# A nanobody against a peptidase MA-like domain

The target is a peptidase MA-like domain-containing protein from Pseudothermotoga, possibly just one domain of it. The binding site is mostly helical, with hydrophobic side chains flanked by charged ones and short stretches of loop.

Target sequence: MSELVKLGDVSVALLFKIEKVAEFIKVPAEFDVIIYESENLAEFHQLSNRPYHVAAVYKNGMIITQPFYILKQKGLLEEVLFHEILHSILKKNFQLPAWIEEGFILFITGADFDELRGFHRDYFLRFIRRVRYEEIPDLLDCYRIDSSMECDNGR

Starting nanobody sequence: QVQLQESGGGLVQAGGSLRLSCTASGRTSGFRARGWFRQAPGKEREFVATVHLIFGSTDYADSVKGRFTISRDNAKNTVYLQMNSLKPEDTAVYYCAASKFAFLDFPDGEAYWGQGTQVTVSS

Computed backbone of the complex, before any changes:
Amino acid sequence: MSELVKLGDVSVALLFKIEKVAEFIKVPAEFDVIIYESENLAEFHQLSNRPYHVAAVYKNGMIITQPFYILKQKGLLEEVLFHEILHSILKKNFQLPAWIEEGFILFITGADFDELRGFHRDYFLRFIRRVRYEEIPDLLDCYRIDSSMECDNGR
Amino acid sequence: QVQLQESGGGLVQAGGSLRLSCTASGRTSGFRARGWFRQAPGKEREFVATVHLIFGSTDYADSVKGRFTISRDNAKNTVYLQMNSLKPEDTAVYYCAASKFAFLDFPDGEAYWGQGTQVTVSS
């Protein structure tokens, strides 16, 4: 069943993290995340066409997930929600290059570098090597949807 | 999954020094921040020091600035707290903490905690 996830529907700990990130990058803590929670693993597999270890996929304008109780048992529910909520917040406010958007999210969410593969690993490494912590808000401001600011990405 | 183990606590005279260690094991490469907190009898747990594991920035409680130094050895998954010029009011159980969250914050329910190590400073 699909459902719009709102700020009031998240845990206190997740709310704290979302608000802290939004304050750091100087945007409203506003997001539109549409989640279809699969009834069971068989439905998830049928809808996603993905193997058992995949927790969620983006398809048909929504995020299709395994049942929340299963994701909670795996310790993955809050992480999946946080990652997707951060995408929503960023896309509402900025037109980021993929390496900045994904690199920032992987940095914020504590993605385990040893588990990253392919372009996610490349994006994460590119982000942490090129971007200093203090410069992140100004870097993102360069890509703000309504901005015409000239930016120095070579810092 | 993740375990934090403190060591280095003990009894020391006022004006003395101790070095605490905290080693992390398990899935540790997602950690962004490590820190030290302490709790004296009858008091709430209080912040002592923190270090960012990627960027190296640090922060300290005012009560320990200039006396305590936090440092890290990422290859050993270990953080240290060098405590110099110890005072009786530094007596507490010291806890190490770790967080995957990018900031020097340890959100309730999100942080990982060690079991604690006792530091006692006699006058």
């Amino acid at each position: 069943m699909s459902e719009l996830v709102k700020l009031g529907d998240v845990s206190v700990a997740l709310l704290f993290k979302i608000e802290k990130v939004a304050e750091f990058i100087k945007v409203p803590a506003e997001f539109d995340v549409i989640i279809y929670e699969s009834e069971n693993l068989a439905e998830f597999h049928q809808l996603s066409n993905r193997p058992y270890h995949v927790a969620a996929v983006y398809k048909n304008g929504m995020i299709i997930t395994q049942p929340f109780y299963i994701l909670k048992q795996k310790g993955l529910l809050e992480e999946v929600l946080f990652h997707e909520i951060l995408h929503s917040i960023l896309k509402k406010n900025f037109q980021l290059p993929a390496w900045i958007e994904e690199g920032f999210i992987l940095f914020i969410t504590g993605a385990d570098f040893d588990e990253l593969r392919g372009f996610h690993r490349d994006y994460f490494l590119r982000f942490i090597r090129r971007v200093r912590y203090e410069e992140i808000p100004d870097l993102l401001d360069c890509y703000r949807i309504d901005s015409s600011m000239e930016c120095d990405n070579g810092r | 999954q993740v375990q934090l183990q403190e060591s280095g606590g003990g009894l020391v005279q006022a004006g003395g020094s101790l070095r605490l260690s905290c080693t992390a094991s398990g899935r540790t490469s997602g950690f962004r921040a490590r820190g030290w907190f302490r709790q004296a009898p009858g008091k709430e747990r209080e912040f002592v020091a923190t270090v960012h594991l990627i960027f190296g920035s640090t922060d300290y409680a005012d009560s320990v600035k200039g006396r305590f130094t936090i440092s890290r050895d990422n290859a050993k998954n270990t953080v240290y707290l060098q405590m110099n010029s110890l005072k009786p009011e530094d007596t507490a159980v010291y806890y190490c903490a770790a967080s995957k969250f990018a900031f020097l914050d340890f959100p309730d329910g999100e942080a990982y905690w060690g079991q604690g190590t006792q530091v006692t400073v006699s006058s």

Residues are numbered sequentially along each chain, not by an antibody scheme. All structures and binding effects here are computed predictions rather than measurements. Each trial edits the parent, the best design so far, and is compared with it.

## CDR3 and the target's helices

Does F103L make the binder stick better? In CDR3, F103 rests against the target's K20, V21, F24, I108 and Y133.

No, predicted binding stays roughly where it was, and the parent is kept. Leucine reaches the same residues, while binder L104 gains contact with target Y133 and binder F55 with target V131. This patch seems to need a hydrophobic side chain, though not necessarily a ring.

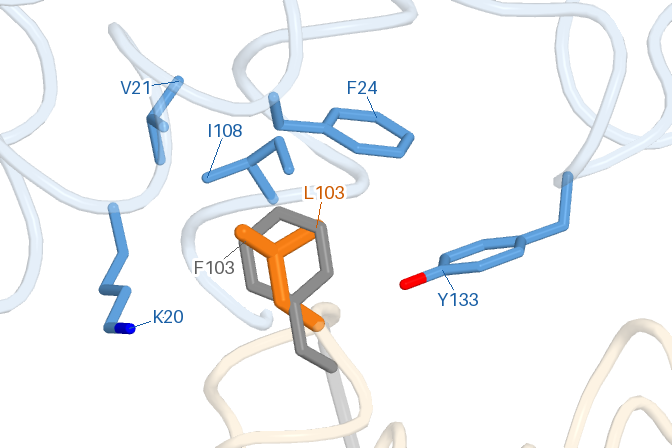
F103L, with the old side chain in gray, the new one in orange, and target K20, V21, F24, I108 and Y133 in blue. Here and below, any dashes link polar atoms that lie close in one sampled model; a bond that most other predictions lack is treated as absent in the text.

Would skipping K100D mean missing a better binder? K100, also in CDR3, lies against target G110 and shares a backbone hydrogen bond with it.

No, predicted binding falls sharply, and the edit is dropped. The variant has no reliable bound pose. Placing a negative charge near the target's acidic E79 is a plausible cause.

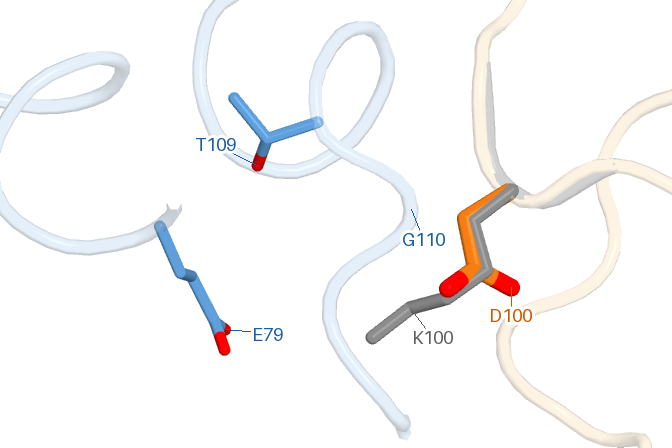
K100D beside target E79, T109 and G110.

Would G109D be worth keeping? This CDR3 glycine makes no lasting contact with the target.

Yes, predicted binding improves, and G109D enters the parent. The aspartate makes no lasting contact either, but its neighbor D108 gains a salt bridge to target K17, while binder F55 loses touch with target R132. The benefit may be indirect, through loop shape or extra negative charge near the target's lysines.

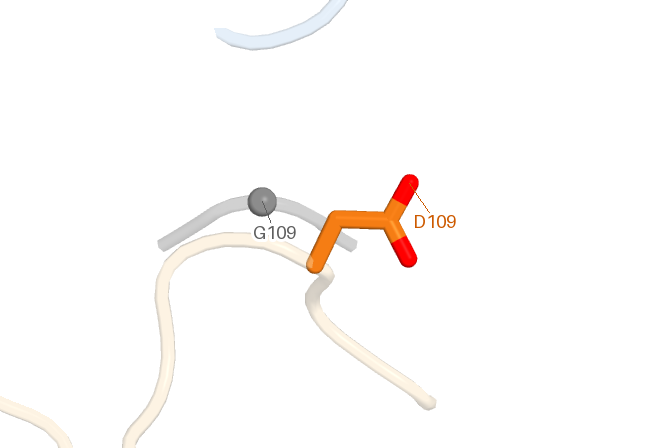
G109D, with no target residue close enough to draw.

## CDR1 and the edges of the site

Does G30S help or hurt? G30, in CDR1, only grazes the target loop of G110, A111 and D112.

It hurts predicted binding and is not kept. Serine brushes the same residues, so the contacts do not explain the decline. The loop may favor a backbone shape that glycine adopts more easily.

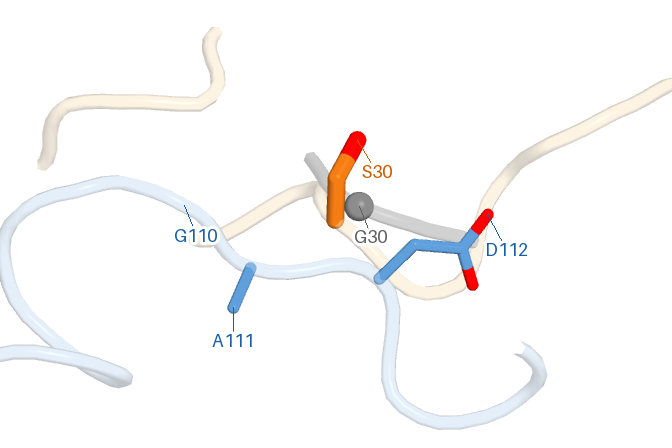
G30S beside target G110, A111 and D112.

Is it true that G30S+F55G+F106K strengthens binding? G30 skims that same target loop, F55 in CDR2 leans on target F107, I128 and Y133, and F106 in CDR3 meets target F16 and K20.

No, predicted binding is much weaker, and the parent stands. S30 still makes only glancing contact, G55 hardly reaches target R132, and K106 keeps F16 but loses K20. Binder D108's salt bridge to K17 also disappears. Removing two rings and adding positive charge near target lysines could both matter, but G30S is already unfavorable alone, and the blame cannot be divided.

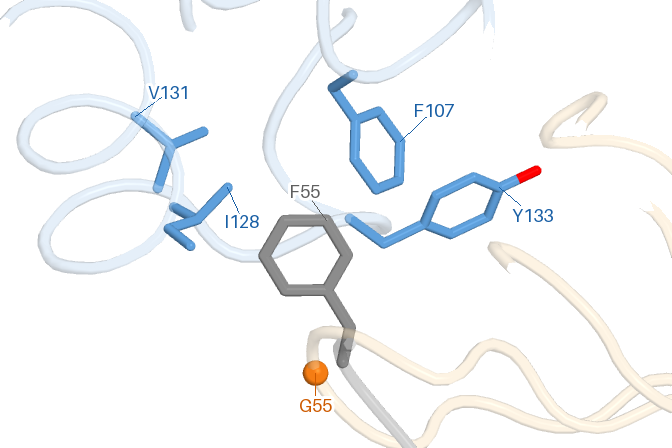
F55G, one of this trial's edits, with target F107, I128, V131 and Y133.

Does D105Y give a tighter binder? D105, in CDR3, forms a salt bridge with target K20.

No, predicted binding is far worse, and the edit is discarded. No dependable pose emerges. Tyrosine cannot supply the charge that pairs with K20, and its bulk may add to the problem.

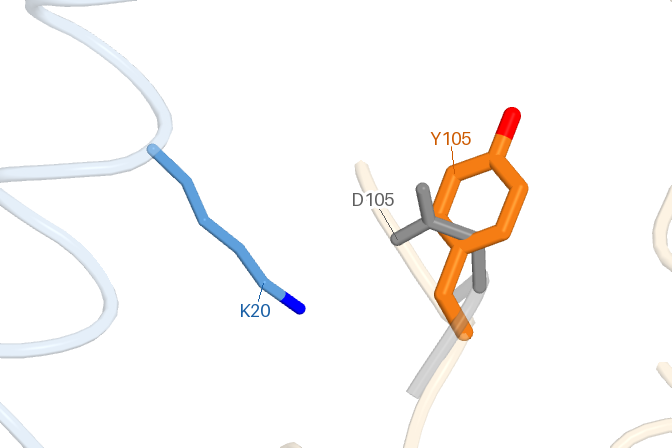
D105Y beside target K20.

Would leaving out S29T sacrifice a better binder? S29, in CDR1, makes a hydrogen bond to target D112.

No, the variant is predicted to bind about the same, so the parent stays. Threonine also carries a hydroxyl and keeps the bond. Its extra methyl group apparently adds little.

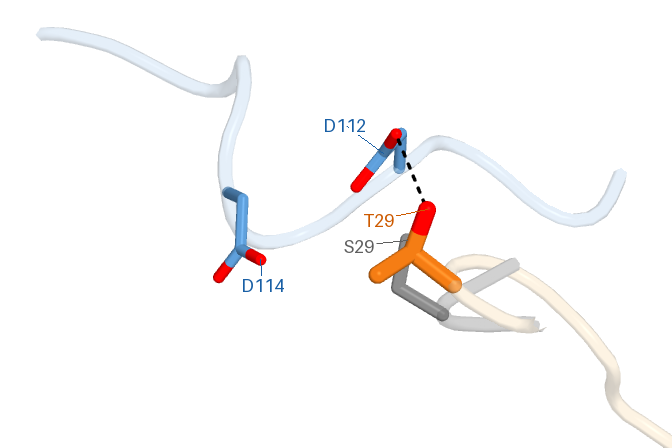
S29T with target D112 and D114.

## The face around target K17 and K20

Is S57G+K100Q+F101S worth adopting? S57, in CDR2, touches target Y133 and hydrogen-bonds to E134. In this parent, K100 pairs with target E79 as well as holding G110, and F101 nestles among target K17, K20, V21, F82 and I108.

No, predicted binding declines steeply, and the set is rejected. The model finds no convincing pose. A hydroxyl, a positive charge and a well-packed ring all go at once, so no single loss can be held responsible.

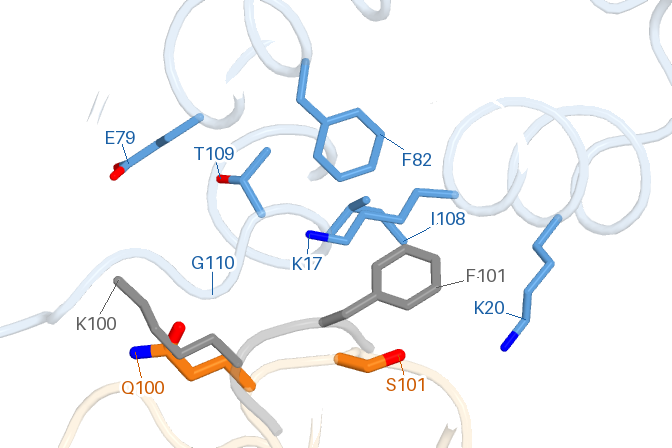
F101S and K100Q among target K17, K20, E79, F82, I108 and G110.

Does F101D help or hurt? The F101 ring sits between the target's hydrophobic V21, F82 and I108 and its lysines K17 and K20.

It hurts predicted binding badly and is not carried forward. Aspartate gains a salt bridge to K20 but gives up the ring's packing. Backbone hydrogen bonds from binder K100 to target G110 and from binder A102 to target I108 vanish too, although L104 and F55 pick up contacts elsewhere. A charge pair seems a poor substitute for filling this hydrophobic spot.

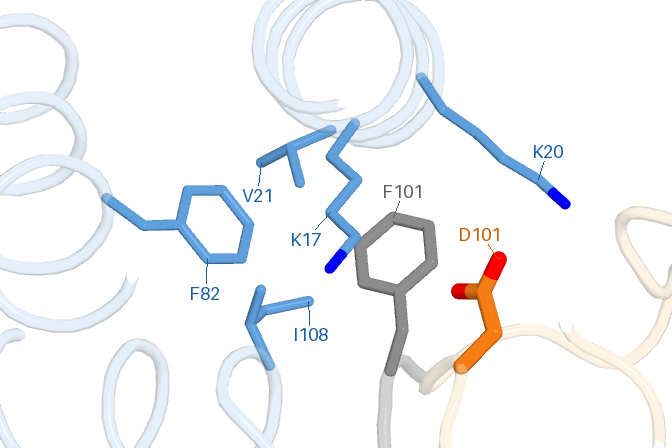
F101D with target K17, K20, V21, F82 and I108.

Is it true that E110F improves binding? The binder's E110, in CDR3, makes a salt bridge with target K17.

No, predicted binding becomes much weaker, and E110 stays. Phenylalanine finds no stable partner. Binder D108 also loses K17, A102 loses its backbone bond to target I108, and F55 trades target I128 for R132. The glutamate probably helps hold the whole loop in position.

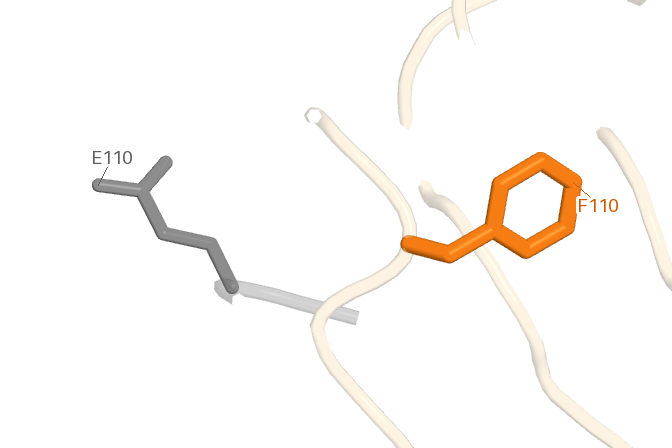
E110F, with the old binder laid onto the new pose and no target residue close enough to draw.

## CDR2 and the middle of CDR3

Does H52L make the binder hold on better? H52, in CDR2, lies against target F107 and Y133.

Yes, predicted binding improves, and H52L joins G109D in the parent. Leucine touches the same two residues. The likely gain is in the quality of the contact, with a nonpolar side chain suiting these rings better than polar histidine.

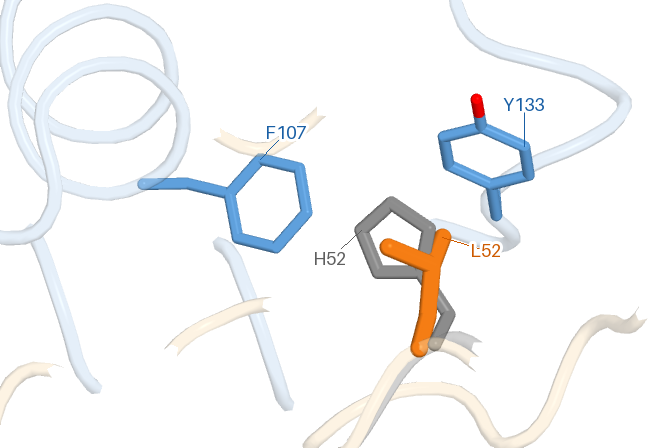
H52L against target F107 and Y133.

Would passing over D105L mean losing a better binder? The parent's D105 still pairs with target K20.

No, predicted binding drops a long way, and the edit is left out. There is no trustworthy pose. Leucine is much closer to aspartate in size than tyrosine is, which points toward the missing charge as the cause.

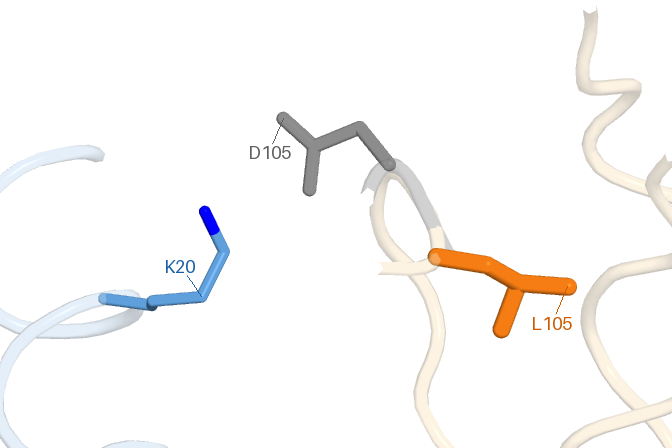
D105L near target K20, with the variant laid onto the earlier design's pose.

Does A102P earn a place in the design? A102, in CDR3, touches target F107 and I108 and makes a backbone hydrogen bond with I108.

Not especially: predicted binding barely changes, and the parent is retained. Proline keeps the packing but, having no backbone NH, loses the I108 bond, while its backbone gains one to target Y133. Binder K100 loses its bond to target G110, F101 leaves target I108, and E110 adds packing against target K17. These changes appear to cancel.

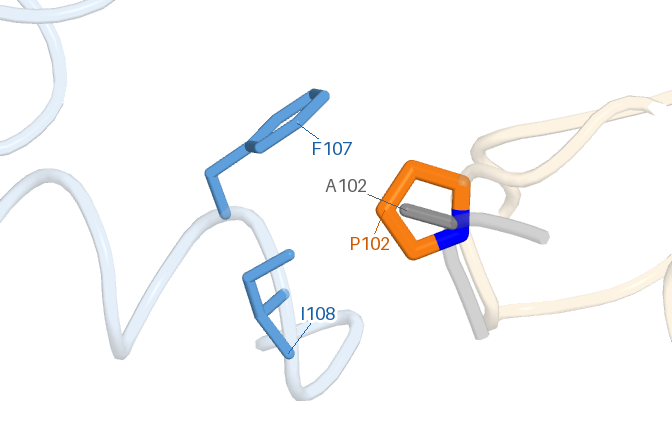
A102P with target F107 and I108.

Does D105W help or hurt? Once more, the residue replaced is the salt-bridge partner of target K20.

It greatly hurts predicted binding and is set aside. Tryptophan settles against target F16, but the salt bridge is gone. New aromatic packing apparently cannot repay that loss, in line with the other uncharged replacements.

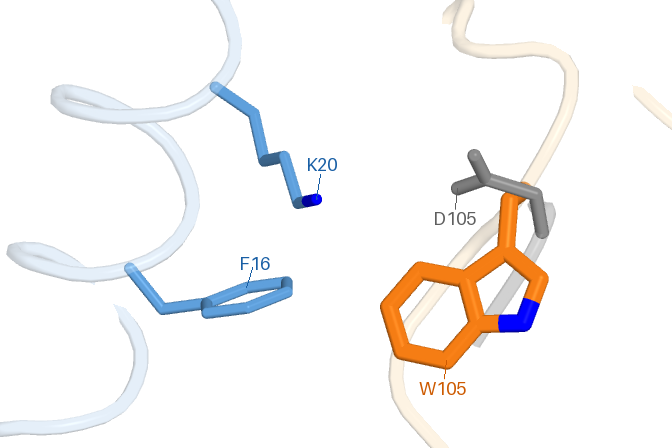
D105W with target F16 and K20.

Is it true that K100N+F101R+F106Y strengthens binding? In CDR3, K100 engages target E79 and G110, F101 fills the space by target K17, K20, V21, F82 and I108, and F106 touches target F16 and K20.

No, predicted binding is far weaker, and none of these edits is kept. No pose is placed with confidence. Losing the E79 pairing and pushing arginine into a hydrophobic spot flanked by lysines are both plausible causes, but this trial cannot separate the edits.

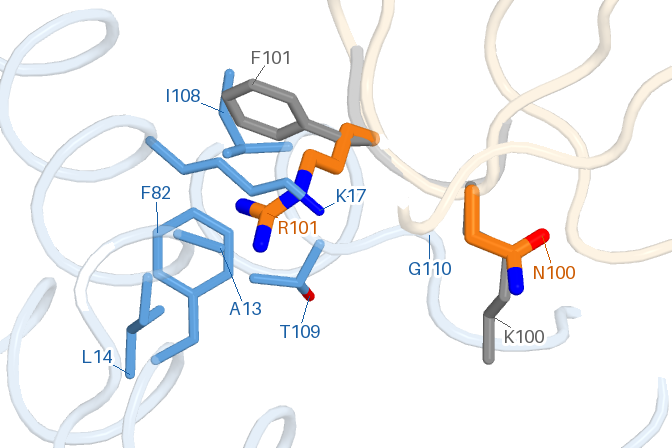
F101R and K100N near target K17, F82, I108 and G110, with the variant laid onto the earlier design's pose.

## The loops along the target's F107 side

Does S29G+R34M+A102P make the binder stick better? In CDR1, S29 hydrogen-bonds to target D112 and R34 has no persistent contact. A102 rests on target F107 and I108, with a backbone bond to the latter.

Yes, predicted binding improves, and all three edits enter the parent. G29 replaces the D112 bond with a backbone hydrogen bond to target F113, while M34 stays clear of the target. P102 again swaps the I108 bond for one to Y133, with the same losses at binder K100 and F101. Since A102P alone changes little, the gain probably involves one or both CDR1 edits, perhaps together with the proline.

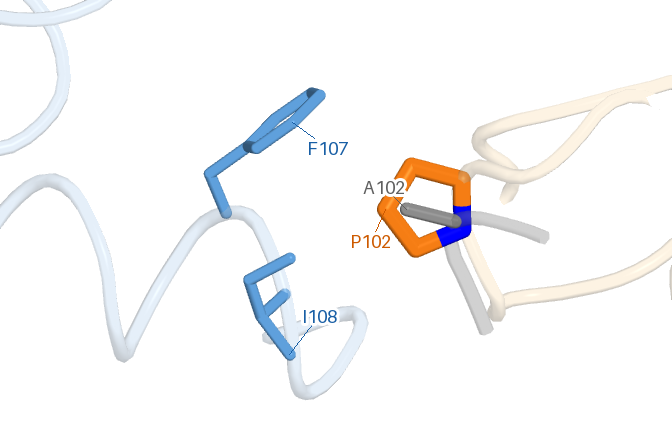
A102P, one of this trial's edits, with target F107 and I108.

Would omitting F55G, now tried alone, mean missing a better binder? In this parent, F55 lies against target F107, R132 and Y133.

No, predicted binding is about the same, and the parent stays. Glycine only brushes target E134. Binder G29, R32 and I54 lose contacts with target F113, F124 and I128 respectively, while binder D105 and P107 gain packing against target K20 and K17. The binder may shift enough to compensate, so the ring looks dispensable, at least in this parent.

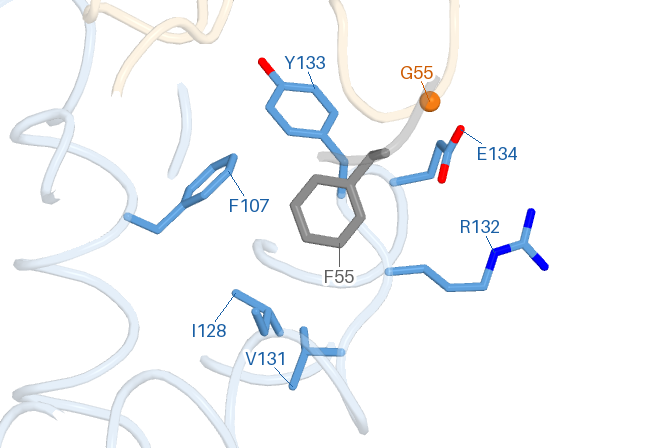
F55G with target F107, I128, V131, R132, Y133 and E134.

## The whole interface

The best design overall carries S29G+R34M+H52L+A102P+G109D. It is predicted to bind far better than the starting nanobody, and its interface is modelled with confidence.

Final sequence: QVQLQESGGGLVQAGGSLRLSCTASGRTGGFRAMGWFRQAPGKEREFVATVLLIFGSTDYADSVKGRFTISRDNAKNTVYLQMNSLKPEDTAVYYCAASKFPFLDFPDDEAYWGQGTQVTVSS

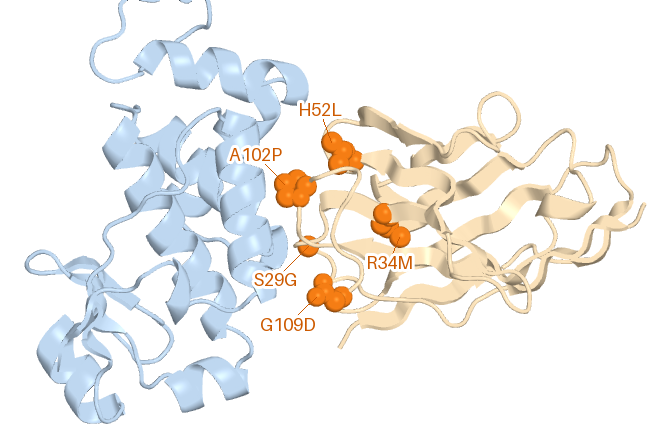
The final complex, with the target in pale blue, the binder in pale orange, and side chains that differ from the start as orange spheres.

## What this target wants from a binder

The predictions favor a hydrophobic center with matched charges around it. Binder F101 fills the spot by target V21 and F82, position 103 takes phenylalanine or leucine, and position 102 takes alanine or proline. At binder position 52, leucine is preferred to histidine against the target's aromatic patch.

Around that center, the predictions favor acidic binder residues at 105 and 110, facing target K20 and K17, and lysine at 100, facing target E79. Aspartate at binder position 109 helps without direct contact. In CDR1, glycine is preferred to serine at 30, and G29 and M34 are supported only as part of a combination. Binder R27, paired with target E115, and R32, bonded to the backbone of target L106, F107 and A111, appear in both the starting and final interfaces but are untested.

The predictions argue against replacing F101 with a charged or small polar residue, putting an acid at 100, or trading D105 or E110 for a hydrophobic side chain, even one that finds a new contact.